# Editing a minibinder against a nuclear transport factor 2 family protein

The starting design is a 65-residue, three-helix minibinder that rests mainly its first two helices against a nuclear transport factor 2 family protein from the Bacteroidota/Chlorobiota group.

Target sequence: MKKISTLFVMLFIIQITFAQDIEAEKEAIRKVIQTSYVEGLQNEGNLAKIDQGIHPGFVLLGIGEKDEMWKLPIDKWKEKTEIKLKEGKLPRKEKPISIKFLSIDVTGTAAVAKIEFYVGEKLTYIDYISLYKFDCKWKMVNKIFYKLPA

Starting design: SRFERLAREEYERLRERNGEHADFAEDPIADLIIRKLARENPGERPDSPAMAERIREAIRRLANA

The predicted pose of the binder on its target:
Amino acid sequence: MKKISTLFVMLFIIQITFAQDIEAEKEAIRKVIQTSYVEGLQNEGNLAKIDQGIHPGFVLLGIGEKDEMWKLPIDKWKEKTEIKLKEGKLPRKEKPISIKFLSIDVTGTAAVAKIEFYVGEKLTYIDYISLYKFDCKWKMVNKIFYKLPA
Amino acid sequence: SRFERLAREEYERLRERNGEHADFAEDPIADLIIRKLARENPGERPDSPAMAERIREAIRRLANA
């Protein structure tokens, strides 16, 4: 009887530790998205913040015509961001970008964050951000989205 | 030119659909539009290198306006 109870207690402790590890991964993902995407890319045009959490292979994906997609690689997005900085359009002074996390699914080194994306106070998009964990660091690798009706 | 006008109209439609998320994607969007115009206008040449670049520049100006 005690040997069986000790096994169940050990299995329970293992499950609690695993749950804590997953929540730690989710918190790391929230920080990466907040710092690199929201602050770095969207609000500031801060290349150092962008590079911390957006992988060089990152691609923004959008629907074009019929069954075609348009694709914006991060290196091209960074070029446009630098132009906006030079034009004085970044950092954002009006209608700052903010997000709310709806869910984060983590499996091993793969994850997807579903977020609400606000332009100023207006909920404008639902975004799905995919991430991989590279050498102990989460980085964004793509995004798809849906523009909400006006 | 006619192709520049058609390209600007098509860009504005895609911009309306995608909103601000398309603001930095004007170049890949221009590439899609150029291919579409070439398919729809086989007797005309929007796919020449010079015309393609004029269309891209027109769309870039719209995106930065």

Binder helix 1 lies along target strand residues G64, W70 and F145, while helix 2 spans the strands and the helix bearing target W77, K80 and K84. All structures and interface effects here are computed predictions, not measurements.

Each design edits the current lead, initially the starting design. Edited residues belong to the binder, and the residues they contact belong to the target.

## Design 1

Q: N18 lies against target W70 and F145, and F24 against W77, K80 and K84. What follows from N to M at position 18 and F to D at position 24?

A: Predicted affinity rises sharply, and this becomes the current lead. M18 adds target G62 and I63, while D24 hydrogen-bonds to W77 and forms a salt bridge with K84. An acid plausibly suits this lysine-rich patch, though either edit could be responsible.

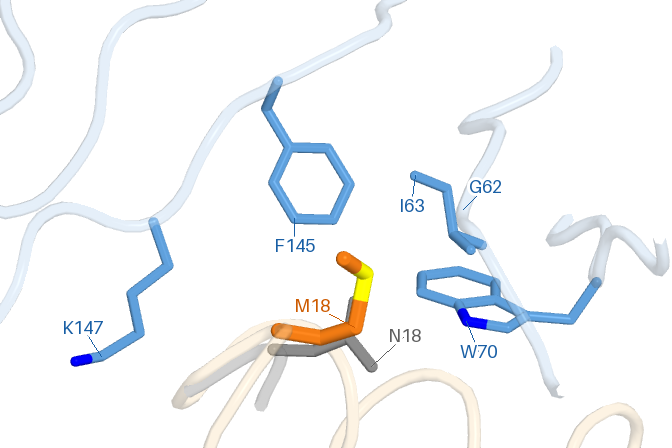
N to M at position 18, old side chain gray and new orange, with target G62, I63, W70 and F145 blue. Throughout, dashed lines are the polar contacts of just the one model drawn; the discussion ignores those that don't recur across predictions.

## Design 2

Q: E10 sits near like-charged target E65, and E20's backbone bonds to Y125. What about E to F at position 10 and E to D at position 20?

A: Predicted affinity holds steady, so the lead stays. F10 rests on target E65 and D20 keeps the backbone bond. Binder K36 leaves E65, perhaps offsetting the relieved repulsion.

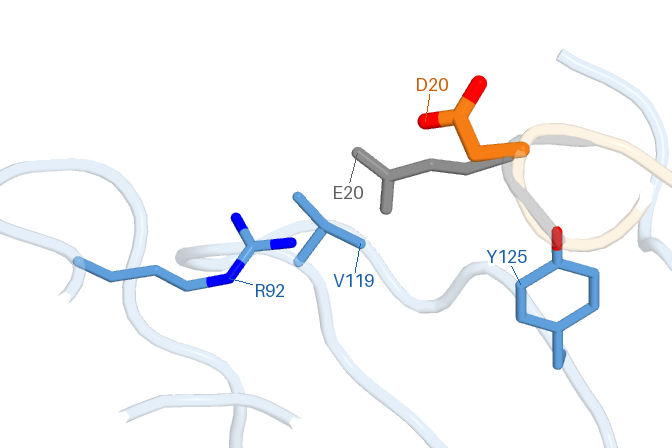
E to D at position 20, with target R92, V119 and Y125.

## Design 3

Q: Neither Y11 nor D27 consistently contacts the target in the current lead. Do Y to F at position 11 and D to E at position 27 matter?

A: The modelled interaction gets stronger, and both edits carry forward. F11 makes no lasting contact and E27 only grazes target K76, so their contacts leave the gain unexplained.

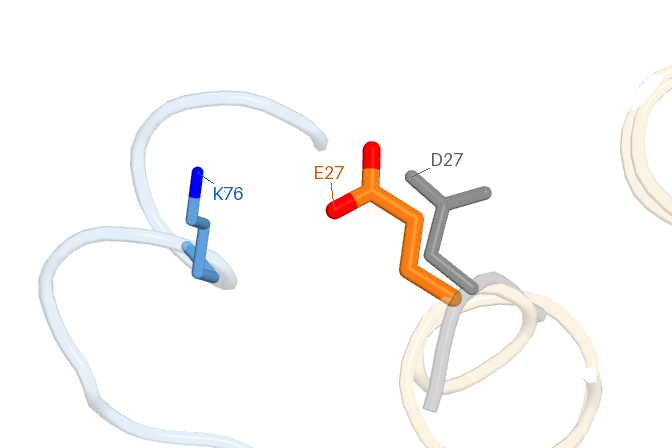
D to E at position 27, with target K76.

## Design 4

Q: E16 brushes target K147, and P28 rests on K71. What comes of E to I at position 16 and P to V at position 28?

A: Predicted binding is much the same, and neither is kept. I16 remains peripheral, while V28 shifts to target W70 and L72, apparently an even trade.

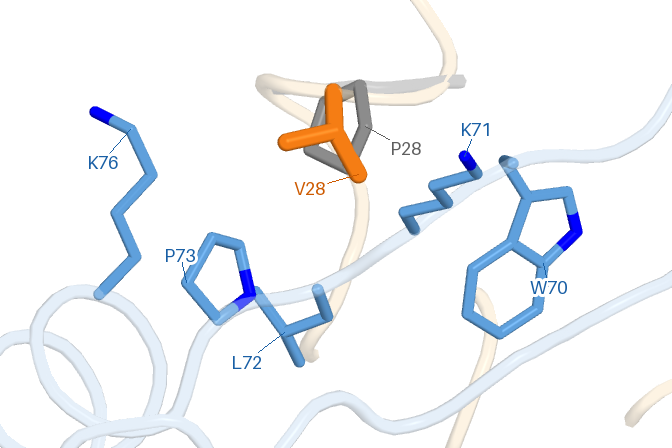
P to V at position 28, with target W70, K71 and L72.

## Design 5

Q: E26 forms a salt bridge with target K80, and K36 leans on E65. How do E to W at position 26 and K to S at position 36 fare?

A: The modelled interaction hardly changes, and the lead stands. W26 skims target K80 and S36 disengages. Binder D24 now pairs with K80, possibly compensating.

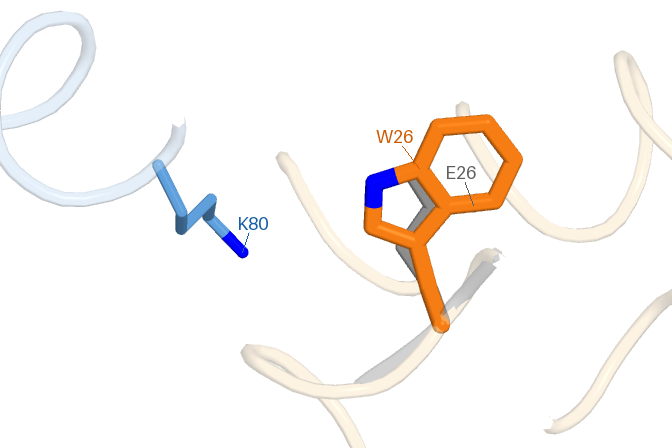
E to W at position 26, with target K80.

## Design 6

Q: R17 hydrogen-bonds to target G64's backbone, and I29 lies against W70. What happens with R to E at position 17 and I to T at position 29?

A: Predicted affinity falls steeply, and both are dropped. E17 only brushes target K147, and T29 scarcely reaches W70. Glutamate cannot donate arginine's hydrogen bond and threonine offers less nonpolar surface, so either may contribute.

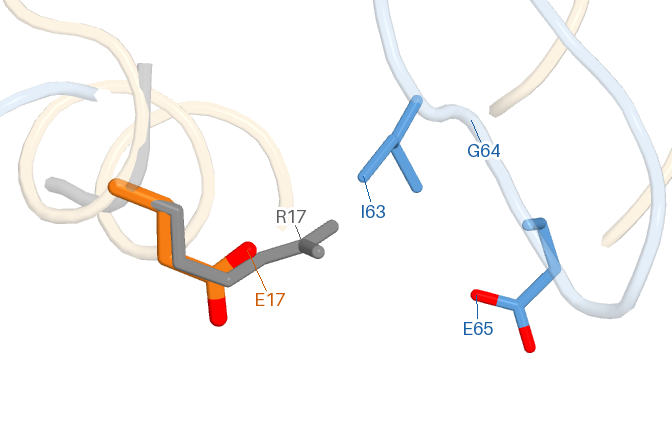
R to E at position 17, with target I63, G64 and E65.

## Design 7

Q: M18 contacts target I63, W70 and F145, and A25 meets W70 and L72. What about M to I at position 18 and A to F at position 25?

A: This design is predicted to bind much worse and is discarded. F25 reaches widely, including target L60 and F145, but I18 loses its packing and binder L14 and R17 leave target G64. The large ring may wedge helix 1 away.

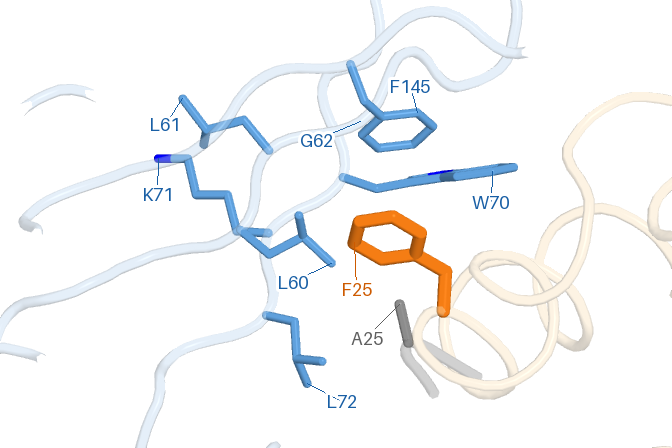
A to F at position 25, with target L60, W70, L72 and F145.

## Design 8

Q: Loop residue G19 grazes target Y125 and K147, while H21 nestles among L60, W77, Y125 and F145, bonding to K143. What do G to D at position 19 and H to D at position 21 do?

A: The modelled interaction gets far weaker, so the lead stays. D19's backbone bonds to target Y125, and D21 pairs with K143 but loses histidine's packing. Losing the ring, glycine's flexibility or both could explain it.

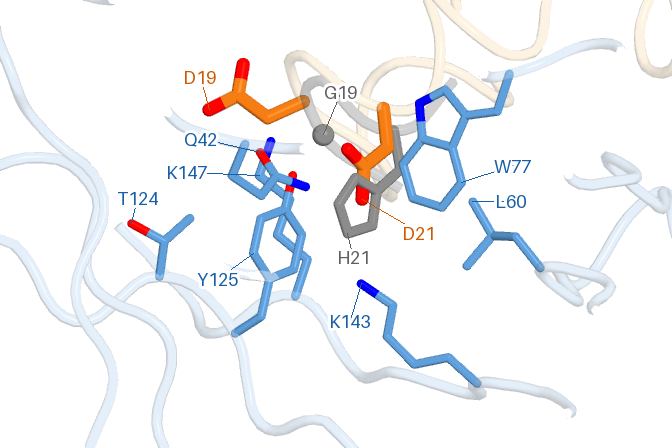
H to D at position 21 and G to D at position 19, with target W77, Y125, K143 and K147.

## Design 9

Q: E10 still faces target E65, and M18 touches I63, W70 and F145. What results from E to I at position 10 and M to N at position 18?

A: Predicted affinity increases, giving a new current lead. I10 meets target E65 without repulsion, binder R13 pairs with E65, and N18 hydrogen-bonds to I63's backbone. Both edits may contribute, and methionine appears dispensable.

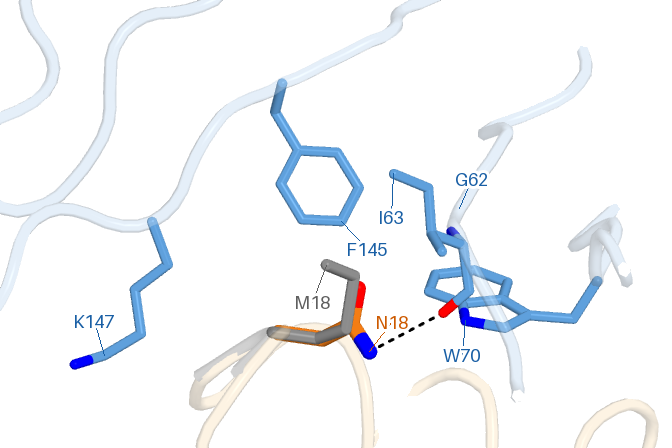
M to N at position 18, with target I63, W70 and F145.

## Design 10

Q: L14 covers target G64, and binder N64's backbone bonds to K89. How about L to N at position 14 and N to T at position 64?

A: Predicted affinity stays level, and neither is retained. N14 hydrogen-bonds to target W70, perhaps balancing binder R17's lost bond to G64, while T64 just brushes K89.

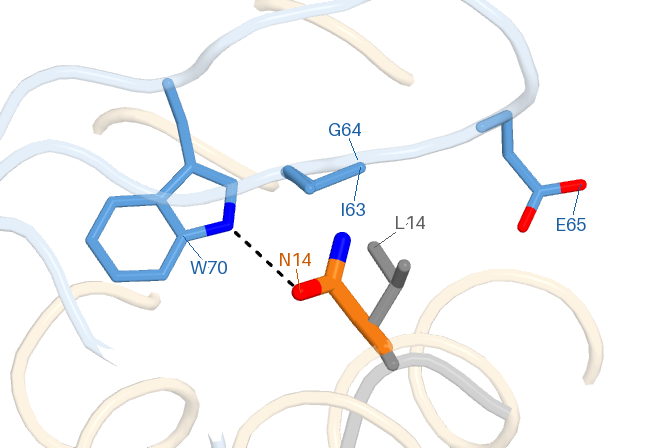
L to N at position 14, with target G64 and W70.

## Design 11

Q: R17 engages target I63 and G64, and H21 sits among L60, W77, Y125, K143 and F145. What if R to E at position 17 accompanies H to D at position 21?

A: The pair is expected to hurt and is dropped. E17 loses both contacts. D21 pairs with target K143 and, unlike in design 8, retains L60 and F145, which may soften the loss.

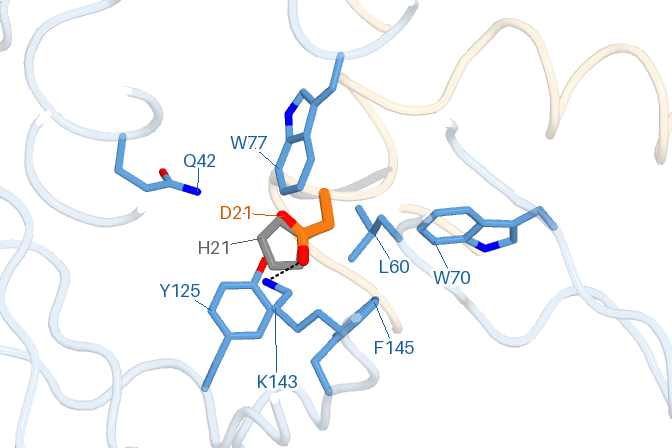
H to D at position 21, with target L60, K143 and F145.

## Design 12

Q: D24 bonds to target W77 and K84, and L32 lies across E68 and W70. What follows from D to A at position 24 and L to S at position 32?

A: Predicted affinity decreases, leaving the lead unchanged. A24 still touches target W77 and S32 hydrogen-bonds to E68, probably too little to replace aspartate's polar bonds and leucine's packing.

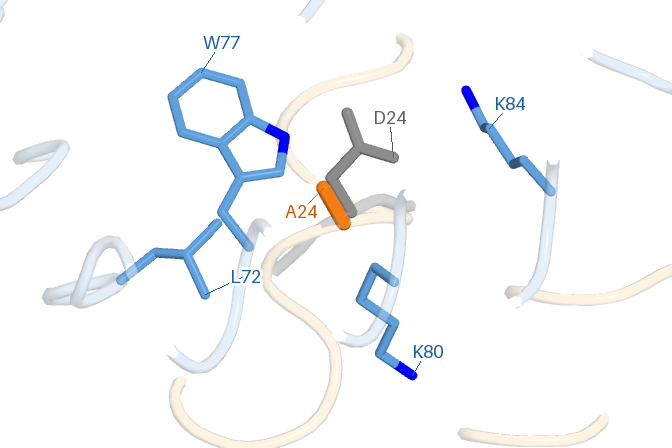
D to A at position 24, with target W77 and K84.

## Design 13

Q: N18 contacts target I63, W70 and F145, while D24 holds W77 and K84. How do N to W at position 18 and D to L at position 24 fare?

A: The design is predicted to bind worse and is set aside. W18 trades target W70 for Y146, and L24 meets L72, W77 and K80 without polar bonds. Binder R17 also loses I63 and G64, possibly crowded out by tryptophan.

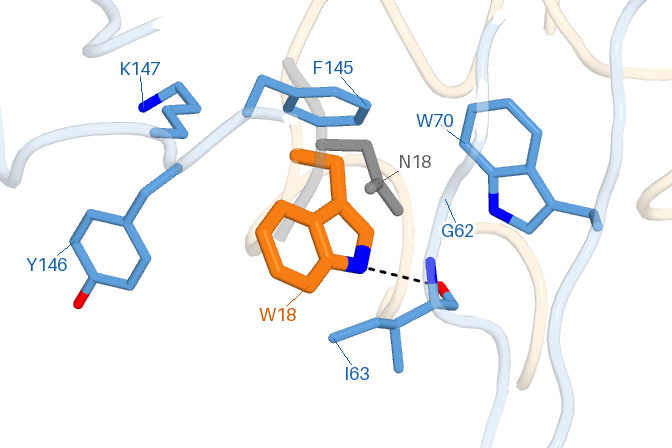
N to W at position 18, with target I63, F145 and Y146.

## Design 14

Q: H21 lies among target L60, W77, Y125 and F145, and P28 against K71 and L72. What about H to Q at position 21 and P to F at position 28?

A: The modelled interaction gets weaker, so the lead holds. Q21 still bonds to target K143 but loses W77 and the backbone bond to Y125. F28 slides toward P73 and K76. Glutamine may fit less snugly, though neither edit is isolated.

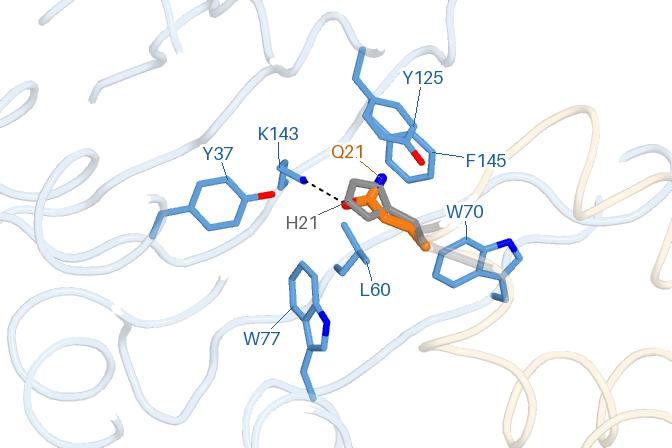
H to Q at position 21, with target W77, Y125 and K143.

## Design 15

Q: N18 bonds to target I63's backbone, and D24 to W77 and K84. What comes of N to F at position 18 and D to P at position 24?

A: Predicted affinity falls a long way, and both are discarded. F18 touches target W70 and F145, and P24 touches W77 and K80, but those bonds vanish. Proline may also distort helix 2.

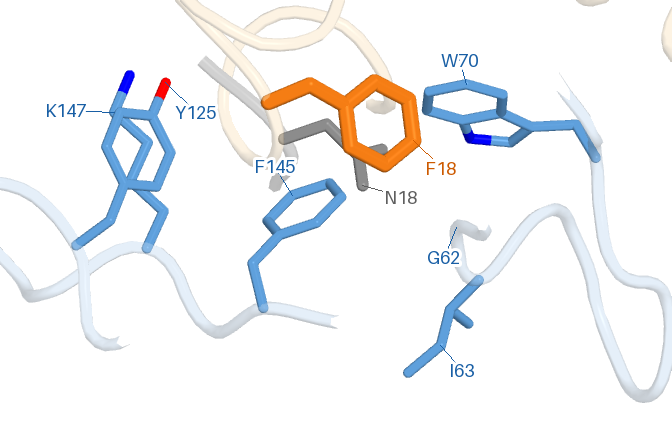
N to F at position 18, with target I63, W70 and F145.

## Design 16

Q: R13 pairs with target E65, and G19 skims Y125 and K147. What happens with R to H at position 13 and G to E at position 19?

A: These edits are expected to hurt badly, and the lead stays. E19 gains a salt bridge to target K147, but H13 loses the one to E65 and binder N18 releases I63. As in design 8, the loop may need glycine.

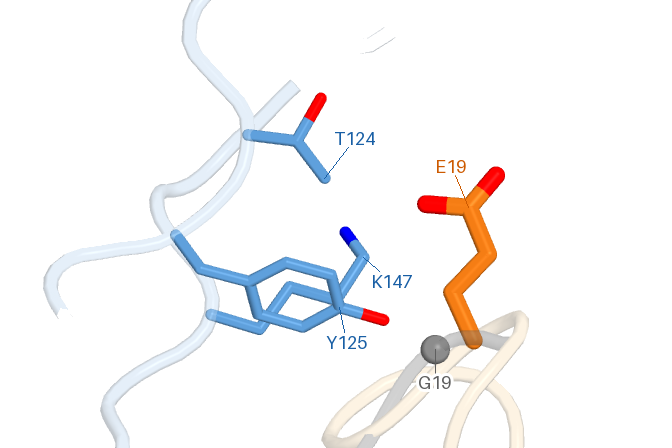
G to E at position 19, with target Y125 and K147.

## Design 17

Q: N18 bonds to target I63 and touches W70, while E26 pairs with K80. What do N to F at position 18 and E to D at position 26 do?

A: Predicted affinity decreases, so neither is kept. D26 preserves the salt bridge, but F18 loses the hydrogen bond and target W70. As with tryptophan, binder R17 leaves I63 and G64, suggesting crowding.

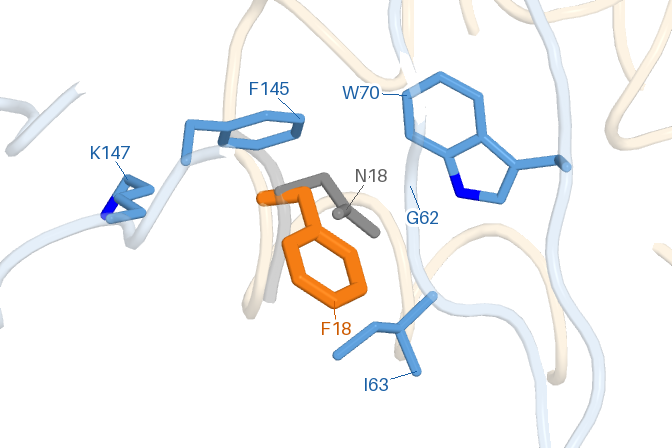
N to F at position 18, with target G62, I63 and F145.

## Design 18

Q: D23 grazes target K80, and K36 pairs with E65. How about D to N at position 23 and K to L at position 36?

A: Modelled binding is comparable, and the lead remains. N23 disengages, while L36 lies against target E65 and K66. Salt bridges gained at target K66 and E68 may offset those lost at E65 and R92.

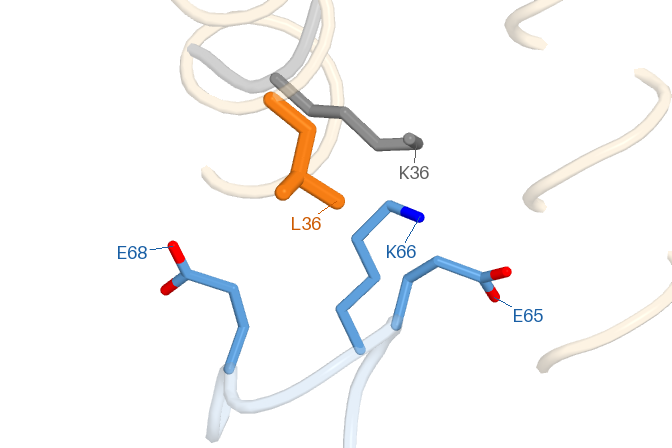
K to L at position 36, with target E65, K66 and E68.

## Design 19

Q: I10 rests on target E65, and N18 contacts I63, W70 and F145. What results from I to Y at position 10 and N to D at position 18?

A: Predicted affinity barely moves, and neither carries forward. Y10 hydrogen-bonds to target E68 and E65's backbone, perhaps making up for D18's loss of I63 and W70.

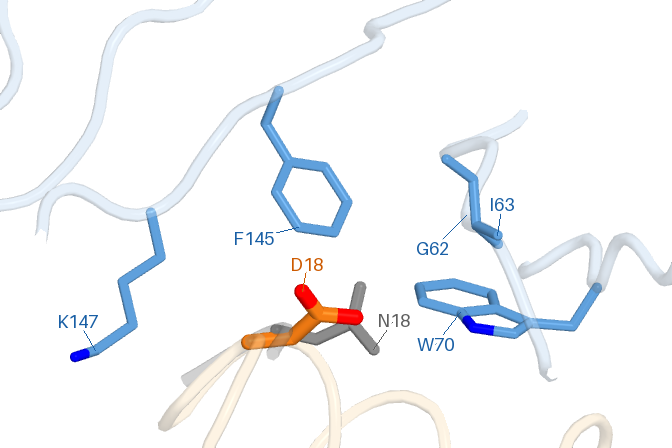
N to D at position 18, with target I63, W70 and F145.

## What this target wants

Design 9 is the overall best and is predicted to bind far better than the start. It carries E to I at position 10, Y to F at position 11, F to D at position 24 and D to E at position 27.

Final design: SRFERLAREIFERLRERNGEHADDAEEPIADLIIRKLARENPGERPDSPAMAERIREAIRRLANA

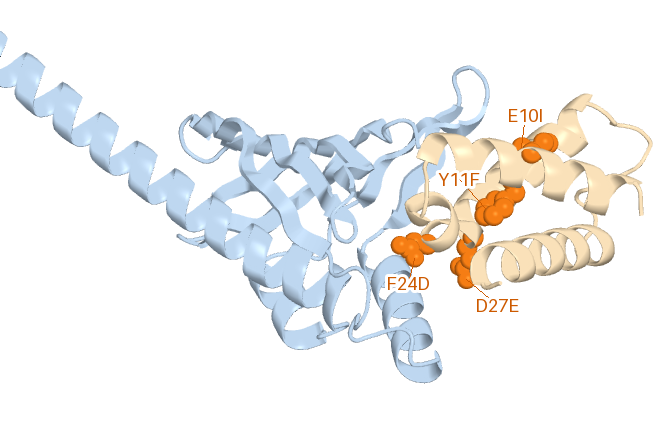
The final complex, with the target pale blue, the binder pale orange and side chains that differ from the start as orange spheres.

Because the edits come in pairs, single-position preferences are inferences. On binder helix 1, the predictions favor an uncharged position 10 and arginine at 13 beside target E65, arginine at 17 along target I63 and G64, and asparagine or methionine at 18 against target W70 and F145. Glycine is favored at loop position 19.

On helix 2, they favor histidine at 21 among target W77, Y125 and F145, aspartate at 24 for target W77 and K84, and a small residue at 25 with nonpolar side chains at 29 and 32 around target W70.

They disfavor acids at binder positions 17, 19 and 21, aromatic rings at 18 and 25, and nonpolar replacements at 24, especially proline. Positions 16, 23 and 36 appear more forgiving.